# Mutating an antibody Fv against a DUF2383 domain

A phenylalanine on a helix, with methionines nearby, marked this site on a DUF2383 domain-containing protein from Candidatus Limadaptatus.

Target: MKILREMVRSTTMGIDAIDHVLPYAEDENLVRLMNEQKQSMKDMLCEAKKGLTRDEIEEAEGSKFAKTMLKASSSFSAMMNSDTSHLARMLIEGYETGIVSMQKCLNEMRKAHEEAPLCAKDLIKSYDKNIKALRKYL

Starting Fv: VH: EVQLVQSGAELKKPGESLKISCKASGYISSVATIVWVRQMPGEGLEWMGSISQDDSKTRYSLSFEGRVTFSVDKSTTTAYLQWSSLKVSDSAIYYCARIGFIDLADDYSIPWGQGTLVTVSS VL: DIVMTQSPSSLSASVGDRVTITCRASQSVDGVINWYQQKPGKAPKVLIYAASYLASGIPSRFSGSGSGSHFTLTISSLQPEDFATYYCQEDSIRGRFTFGQGTKVEIK

The two are predicted to dock like this:
């Protein structure tokens, strides 16, 4: 199911992005929030995997190139600017990108008259919640 | 596709000020980093420093700290490189490049501007 | 700071030759290495991202390899349009960009 593969890709990349940004976060409350958001994504990732085969999961977890470039760009941006508001903007933009990608999958399923799994809709809501929590740090 | 368009060539005298620009078109990300690169005549590429587009946080290489100033106008998506007092040794081509952040679509790129030739002579 | 040293500084080659350019870092690289091509009067163009990933639209005769402190760019069969200067560049996660001094590839 394409939408479950997209959930695995999105949450995997989001977890990795948090891991690359965490070393540069200085605000203790932001660090705590980032770890909570990482755990939330881990839980959503686990739920999405239940609907996929082992081979589908491996394919969906992203290419080595994508992970390498995510690491490079995230680490570079946070190193050059570790201001709390900048780190919050990085994460917010990542979540916004994830919402757009997931919503496109939902729209395709609706046009095809297919029922979307609840976990996919829950991921979008979780990303929205994460964005709202990050706004305090802008 | 992101394209960077730099301002035109400059002919200046020593001691004059100068501000050159790098304007992005097709840009979407608010957290991009603009890097500035100098290429002296017949020489290689030399990183001058960087500026974060969202809050104008700067980082200068040691060779250029105190000699140039970077700035950004977010409303026009334009980055600037500025000298308060040019020297003949500032004669070079100056490039900008843009490094985006968190692209989950597997479509990474580092677009470069076309360069701005700065000539400083008596 | 990391120093990137390219070898050779210049070379002469014929169309069809296999060309190898090396880039050595003074310390193990903790970021990524990119490779650029620059022709006279033009901006640099990325050929290879992250040591080995071919950029969009770049011919497959270009390849990159390496890790740690030693990296190579290979052109398997040199074409007339490949006569240019080539640079390696390190995206330091320590907040610096570092370019090699360049390798000029000239027609023999």
């Amino acid at each position: 199911m394409k939408i479950l593969r997209e959930m695995v890709r999105s949450t995997t990349m989001g977890i990795d992005a948090i891991d690359h940004v965490l070393p540069y976060a200085e605000d203790e409350n932001l660090v705590r929030l980032m770890n909570e958001q990482k755990q939330s994504m881990k839980d959503m990732l686990c739920e999405a995997k239940k609907g996929l085969t082992r081979d589908e999961i491996e394919e969906a977890e992203g290419s080595k190139f994508a992970k390498t470039m995510l690491k490079a760009s995230s680490s570079f941006s946070a190193m050059m600017n570790s201001d709390t508001s900048h780190l919050a903007r990085m994460l917010i933009e990542g979540y916004e990108t994830g919402i757009v990608s997931m919503q496109k999958c939902l729209n395709e399923m609706r046009k095809a008259h297919e029922e979307a799994p609840l976990c996919a809709k829950d991921l979008i809501k979780s990303y929205d919640k994460n964005i709202k929590a990050l706004r305090k740090y802008l | 596709e992101v394209q960077l368009v730099q301002s035109g060539a400059e002919l200046k005298k020593p001691g004059e000020s100068l501000k050159i620009s790098c304007k992005a078109s097709g840009y979407i990300s608010s957290v991009a980093t603009i890097v500035w690169v100098r290429q002296m005549p017949g020489e290689g590429l030399e990183w001058m420093g960087s500026i974060s587009q969202d809050d104008s946080k700067t980082r200068y290489s040691l060779s250029f700290e105190g000699r140039v100033t970077f700035s950004v106008d977010k409303s026009t998506t334009t980055a600037y490189l500025q000298w308060s007092s040019l020297k003949v040794s500032d004669s070079a081509i100056y490039y900008c490049a843009r490094i985006g952040f968190i692209d989950l679509a597997d479509d990474y790129s580092i677009p470069w501007g076309q360069g701005t030739l700065v000539t400083v002579s008596s | 700071d990391i120093v990137m040293t390219q070898s050779p500084s210049s070379l002469s080659a014929s169309v069809g030759d296999r060309v190898t350019i090396t880039c050595r870092a003074s310390q193990s690289v903790d970021g990524v290495i990119n490779w650029y091509q620059q022709k006279p009067g033009k901006a640099p163009k990325v050929l290879i991202y992250a040591a080995s990933y071919l950029a969009s639209g770049i011919p497959s005769r270009f390849s990159g390899s390496g890790s740690g402190s030693h990296f190579t760019l290979t052109i398997s069969s040199l074409q007339p349009e490949d006569f240019a200067t080539y640079y390696c560049q390190e995206d330091s996660i320590r907040g610096r960009f570092t370019f090699g001094q360049g390798t000029k590839v000239e027609i023999k």

All structures and effects came from computation, not experiment. HC and LC mark the antibody's heavy and light chains, each numbered sequentially; residues without a prefix belong to the target. Each variant was built on, and compared with, the best design so far, called the reference.

Initially, HC Thr33, HC Ile99 and LC Phe97 met that phenylalanine, Phe76. CDR-H2 faced Asn81, Asp83, His86 and Arg89, while CDR-H1 hydrogen-bonded to Glu93.

## HC D54S/G100A, LC R94I

HC Asp54 hydrogen-bonded to His86 and formed a salt bridge with Arg89; HC Gly100 grazed Ser73, and LC Arg94 grazed Met79. The variant was predicted to bind worse. No reliable pose emerged, but serine cannot supply the charge that paired with Arg89.

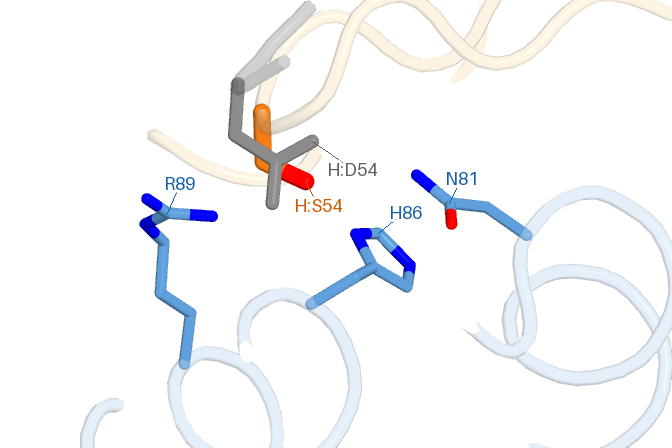
HC D54S overlaid on the reference pose near His86 and Arg89, with the old side chain gray, the new one orange and target residues blue. Throughout, dashed lines are the polar contacts of just the one model drawn; the text counts only contacts that most of the models share.

## HC S30G/L104V

HC Ser30 and HC Leu104 made backbone hydrogen bonds to Glu93 and Arg9, respectively, and the leucine lay against Met13. The modelled interaction got weaker. The pose was uncertain, though the shorter valine may have reached Met13 less well.

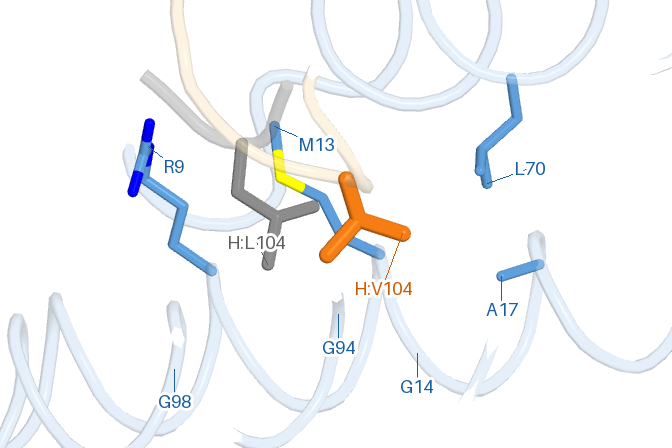
HC L104V near Arg9, Met13 and Ala17.

## HC S30N/R59Q, LC Y49W

Besides HC Ser30, this changed HC Arg59, which bonded to the Met79 backbone and rested on Met80, and framework residue LC Tyr49, which met Met69. The mutations were expected to reduce affinity. No dependable pose showed whether glutamine's shorter reach or tryptophan's bulk mattered.

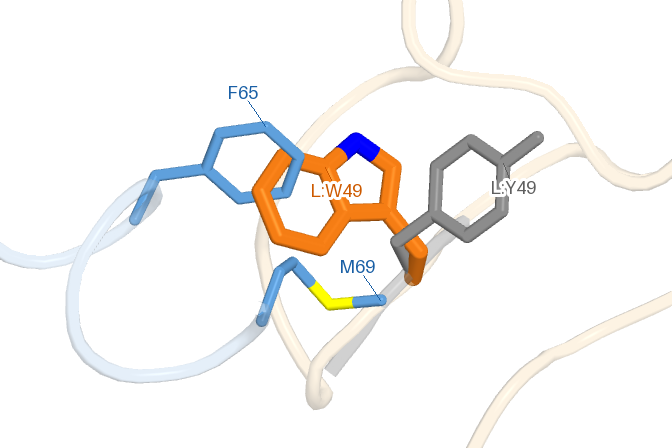
LC Y49W overlaid on the reference pose beside Phe65 and Met69.

## HC S30D/K57L/R59F

HC Ser30 and HC Arg59 changed alongside HC Lys57, which lay against Asn81 and paired with Asp83. Predicted binding was worse, and the pose unresolved. Losing the salt bridge and placing a carboxylate near Glu93 were both plausible costs.

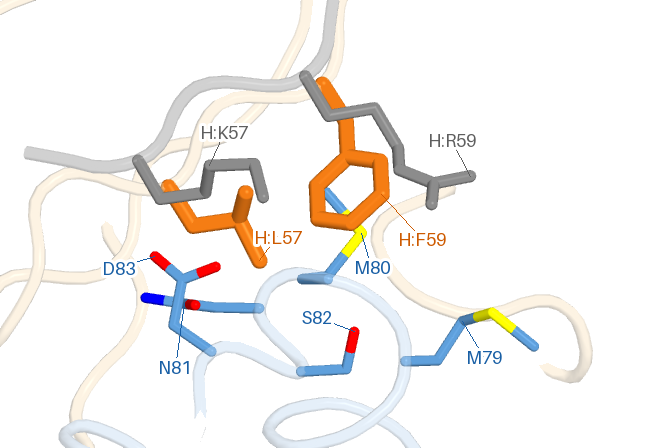
HC K57L/R59F overlaid on the reference pose near Met79, Met80, Asn81 and Asp83.

## HC S30T, LC G95Y

HC Ser30 held Glu93 through its backbone, while LC Gly95 in CDR-L3 only brushed Met79 and Met80. This variant was predicted to bind far better and became the reference.

HC Thr30 kept the backbone bond and added a side-chain bond to Glu93. LC Tyr95 packed against both methionines, although LC Phe97 lost contact with Phe76. Flexible methionine side chains accommodate aromatic rings well, so covering them probably helped, but either mutation could have contributed.

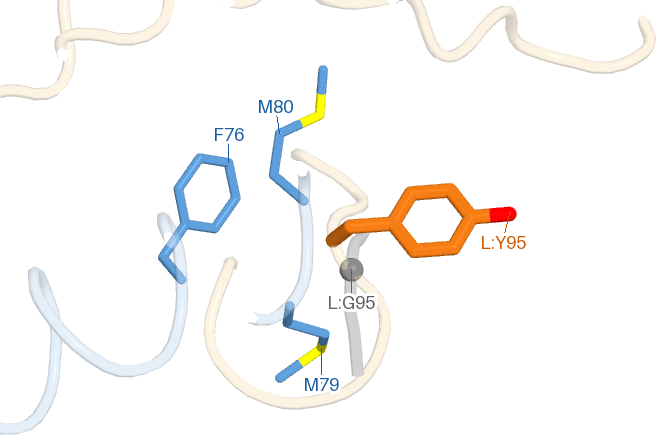
LC G95Y beside Phe76, Met79 and Met80.

## HC V31S/D54W/F101Y

HC Val31 nestled against His86, Arg89 and Met90, HC Asp54 paired with Arg89, and HC Phe101 touched Ser74 and Met90. The modelled interaction became much weaker, with no trustworthy pose. Both Met90 partners had become more polar and the salt bridge was forfeited, any of which might have hurt.

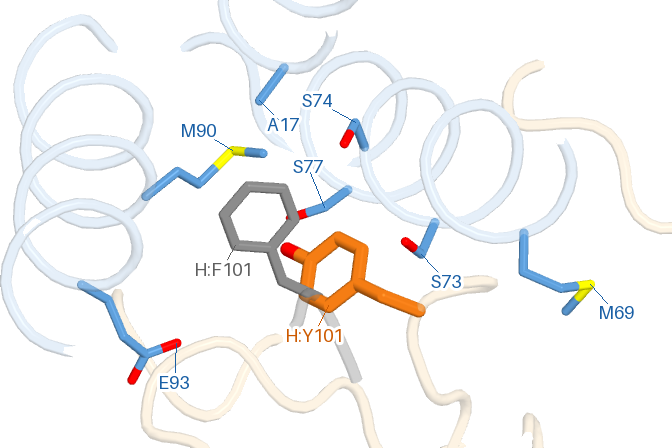
HC F101Y overlaid on the reference pose near Ser74 and Met90.

## HC D55N, LC Y95G

HC Asp55 bonded to Asn81 and paired with Arg89, but sat near the like-charged Asp83; LC Tyr95 covered Met79 and Met80. The pair was expected to reduce affinity.

HC Asn55 hydrogen-bonded to both Asn81 and Asp83 but gave up the salt bridge. LC Gly95 merely skimmed Phe76 and Met79, and HC Thr33 lost Met80. This supported a role for the tyrosine without isolating it.

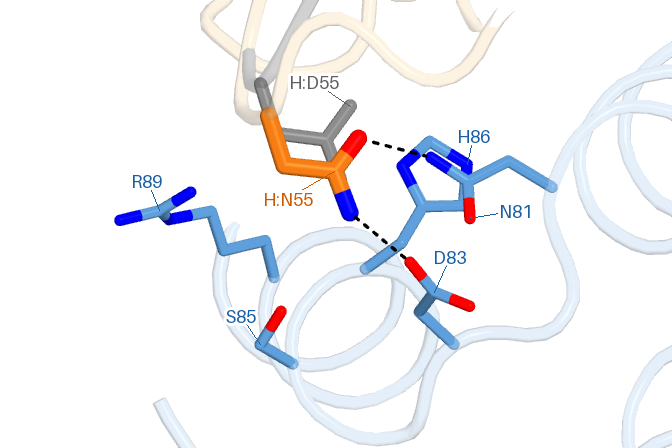
HC D55N among Asn81, Asp83 and Arg89.

## HC I102S, LC I93V

Both isoleucines made only glancing contacts, HC Ile102 with Leu70 and Thr97, and LC Ile93 with Met79. The variant was predicted to bind far worse. It lacked a reliable pose, and such light contacts did not explain so large a drop.

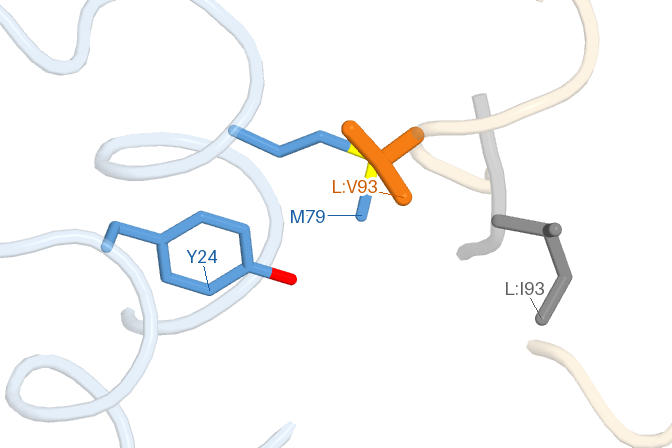
LC I93V overlaid on the reference pose near Tyr24 and Met79.

## HC T30E, LC Y53K

HC Thr30 bonded to Glu93, and LC Tyr53 lay across Lys64, Phe65 and Thr68. Expected affinity fell sharply. The pose was uncertain, but each mutation risked repulsion: glutamate near Glu93, lysine near Lys64.

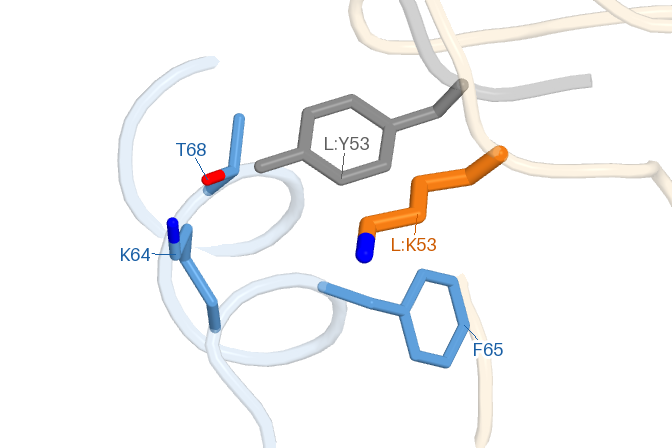
LC Y53K beside Lys64, Phe65 and Thr68.

## HC D55N/I99F/L104D

HC Asp55 engaged Asn81 and Arg89, HC Ile99 pressed on Phe76, and HC Leu104 touched Thr97. The modelled interaction weakened greatly, leaving no convincing pose. Crowding Phe76 or putting a charge into a packing position might have been responsible.

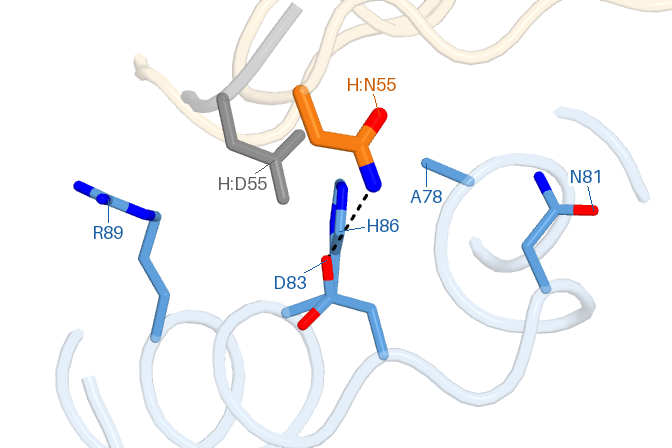
HC D55N near Asn81, Asp83 and Arg89.

## HC T33S/G100Y

HC Thr33 contacted Phe76 and Met80, while HC Gly100 just reached Ser73. Much worse binding was predicted, without a dependable pose. Serine removed a methyl group that could pack, and tyrosine may not have fitted the glycine's space.

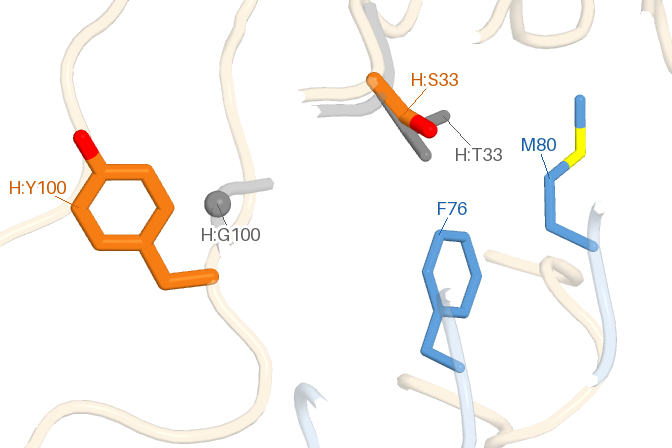
HC T33S/G100Y overlaid on the reference pose near Phe76 and Met80.

## HC A105P, LC D91L/I93Y

HC Ala105 had no steady partner, LC Asp91 lay against Phe76, and LC Ile93 grazed Met79. These mutations were expected to enhance affinity, and all were carried into the new reference.

LC Leu91 met Phe76 with a hydrocarbon side chain, a more natural partner than a carboxylate. LC Tyr93 spread over Lys71, Ala72 and Ser75. HC Pro105 only brushed Arg9, and HC Leu104 lost Thr97. Better CDR-L3 packing was a likely explanation, though proline might also have stiffened CDR-H3.

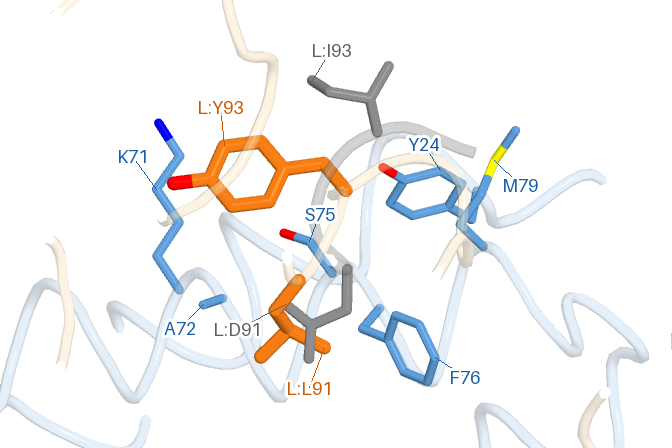
LC D91L/I93Y near Lys71, Ala72, Ser75 and Phe76.

## HC S52T/D55N/I102L

HC Ser52 and HC Asp55 both bonded to Asn81, the latter close to Asp83; HC Ile102 skimmed Met13, Leu70 and Ser73. The variant was predicted to bind worse.

Both Asn81 bonds survived, while HC Thr52 added packing on His86, HC Asn55 bonded to Asp83, and HC Leu102 met Gly94. These apparently favorable contacts left the decline unexplained.

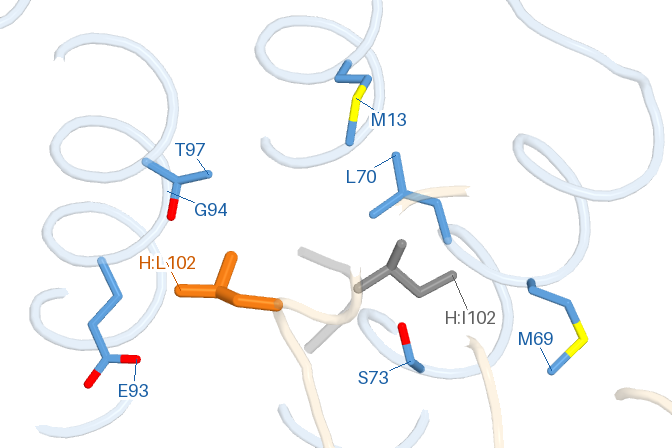
HC I102L among Met13, Leu70, Ser73 and Gly94.

## HC S52T/G100P

HC Ser52 bonded to Asn81, and HC Gly100 lay lightly against Ser73. The modelled interaction got far weaker.

HC Thr52 now only grazed Arg89, and HC Pro100 grazed Glu93; HC Asp54 lost its packing on His86, and HC Tyr108 on Ala66. Since threonine had kept the Asn81 bond in the preceding variant, proline's restricted backbone was the likelier cause of this rearrangement.

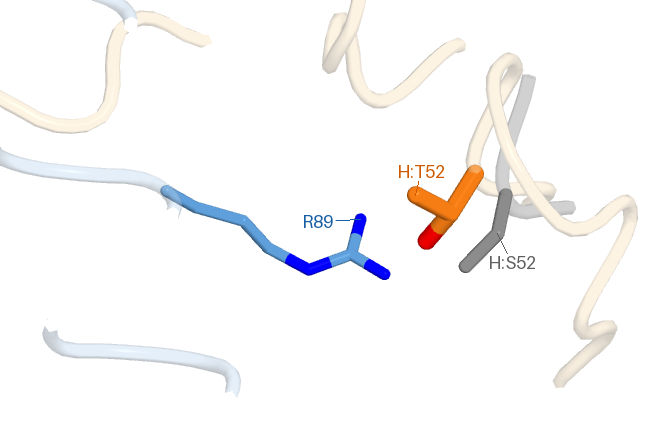
HC S52T near Arg89, with the reference binder overlaid on the new pose.

## HC S29D/G100S, LC L91D

HC Ser29 hydrogen-bonded to Glu93, HC Gly100 bordered Ser73, and LC Leu91 sat against Phe76. The changes were expected to reduce affinity greatly. No reliable pose was found, but they put acids near Glu93 and Phe76 and again replaced the glycine, which may have been needed for the loop's shape.

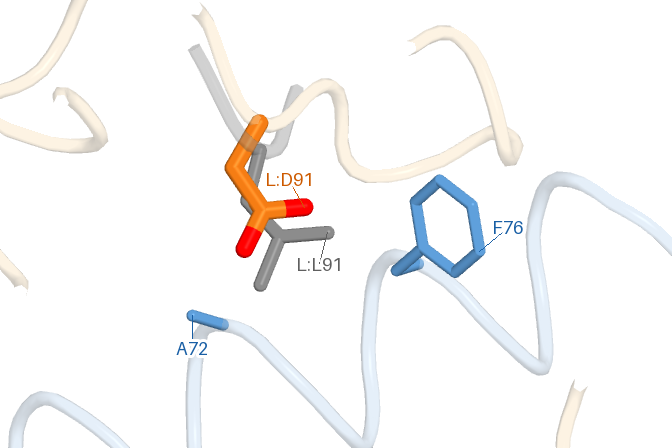
LC L91D overlaid on the reference pose beside Ala72 and Phe76.

## HC S29E/T30Y

Both old residues bonded to Glu93, HC Thr30 now only through its backbone. Predicted binding was far worse.

HC Tyr30 kept that bond and packed against Glu93, and LC Asp30 gained a salt bridge with Lys71, but HC Glu29 hardly touched Glu93. Trading a hydrogen-bond donor for a like charge probably outweighed the gains.

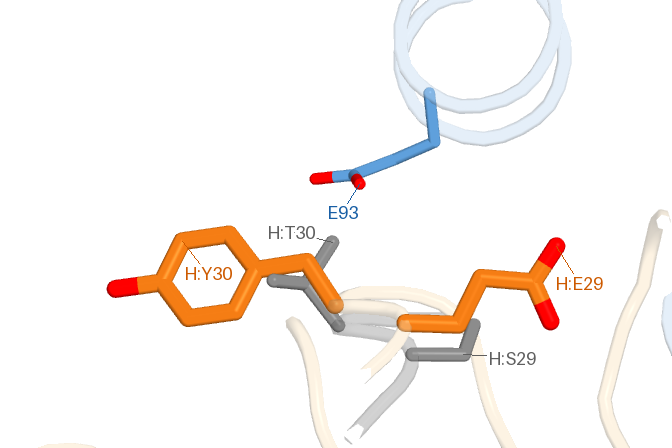
HC S29E/T30Y beside Glu93.

## HC Y108R, LC R94L/R96Y

HC Tyr108 covered Phe65, Ala66 and Met69, LC Arg94 lay against Met79, and LC Arg96 brushed Phe76. The modelled interaction became weaker.

HC Arg108 retained only Phe65, LC Leu94 had little contact with Met79, and LC Tyr96 remained marginal at Phe76. Reduced coverage of these nonpolar surfaces was the likely cost.

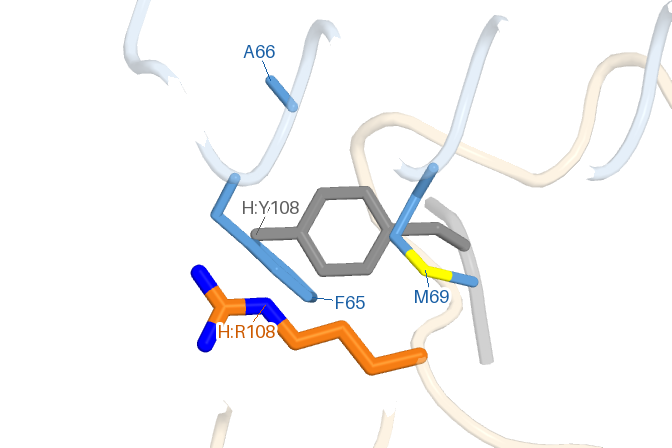
HC Y108R near Phe65, Ala66 and Met69.

## The resulting design

The best design carried HC S30T/A105P and LC D91L/I93Y/G95Y. It was predicted to bind far better than the start, with moderate confidence in the modelled interface.

Its sequence: VH: EVQLVQSGAELKKPGESLKISCKASGYISTVATIVWVRQMPGEGLEWMGSISQDDSKTRYSLSFEGRVTFSVDKSTTTAYLQWSSLKVSDSAIYYCARIGFIDLPDDYSIPWGQGTLVTVSS VL: DIVMTQSPSSLSASVGDRVTITCRASQSVDGVINWYQQKPGKAPKVLIYAASYLASGIPSRFSGSGSGSHFTLTISSLQPEDFATYYCQELSYRYRFTFGQGTKVEIK

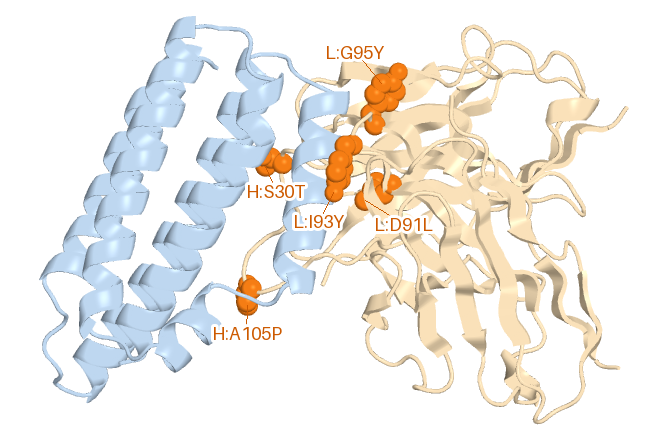
The whole complex, with the target pale blue, the binder pale orange and side chains that differ from the start as orange spheres.

## What this target wants

The predictions favored nonpolar coverage of Phe76 and its neighbors: HC Thr33, HC Ile99 and LC Leu91 on the ring, LC Tyr95 on Met80, and LC Tyr93 over Lys71, Ala72 and Ser75. Tyrosines at HC 108, LC 49 and LC 53 covered the Phe65/Met69 patch, while HC Val31 and HC Phe101 met Met90.

At the polar edge, they favored small hydroxyl residues at HC 29 and 30 beside Glu93, HC Ser52 and HC Asp55 at Asn81, HC Asp54 opposite Arg89, HC Lys57 opposite Asp83, and HC Arg59 reaching the backbone of Met79 and Met80.

They disfavored acids near Glu93, charges in place of the packing tyrosines, and every tested replacement of HC Gly100. Because mutations always came in groups, these preferences remain inferences.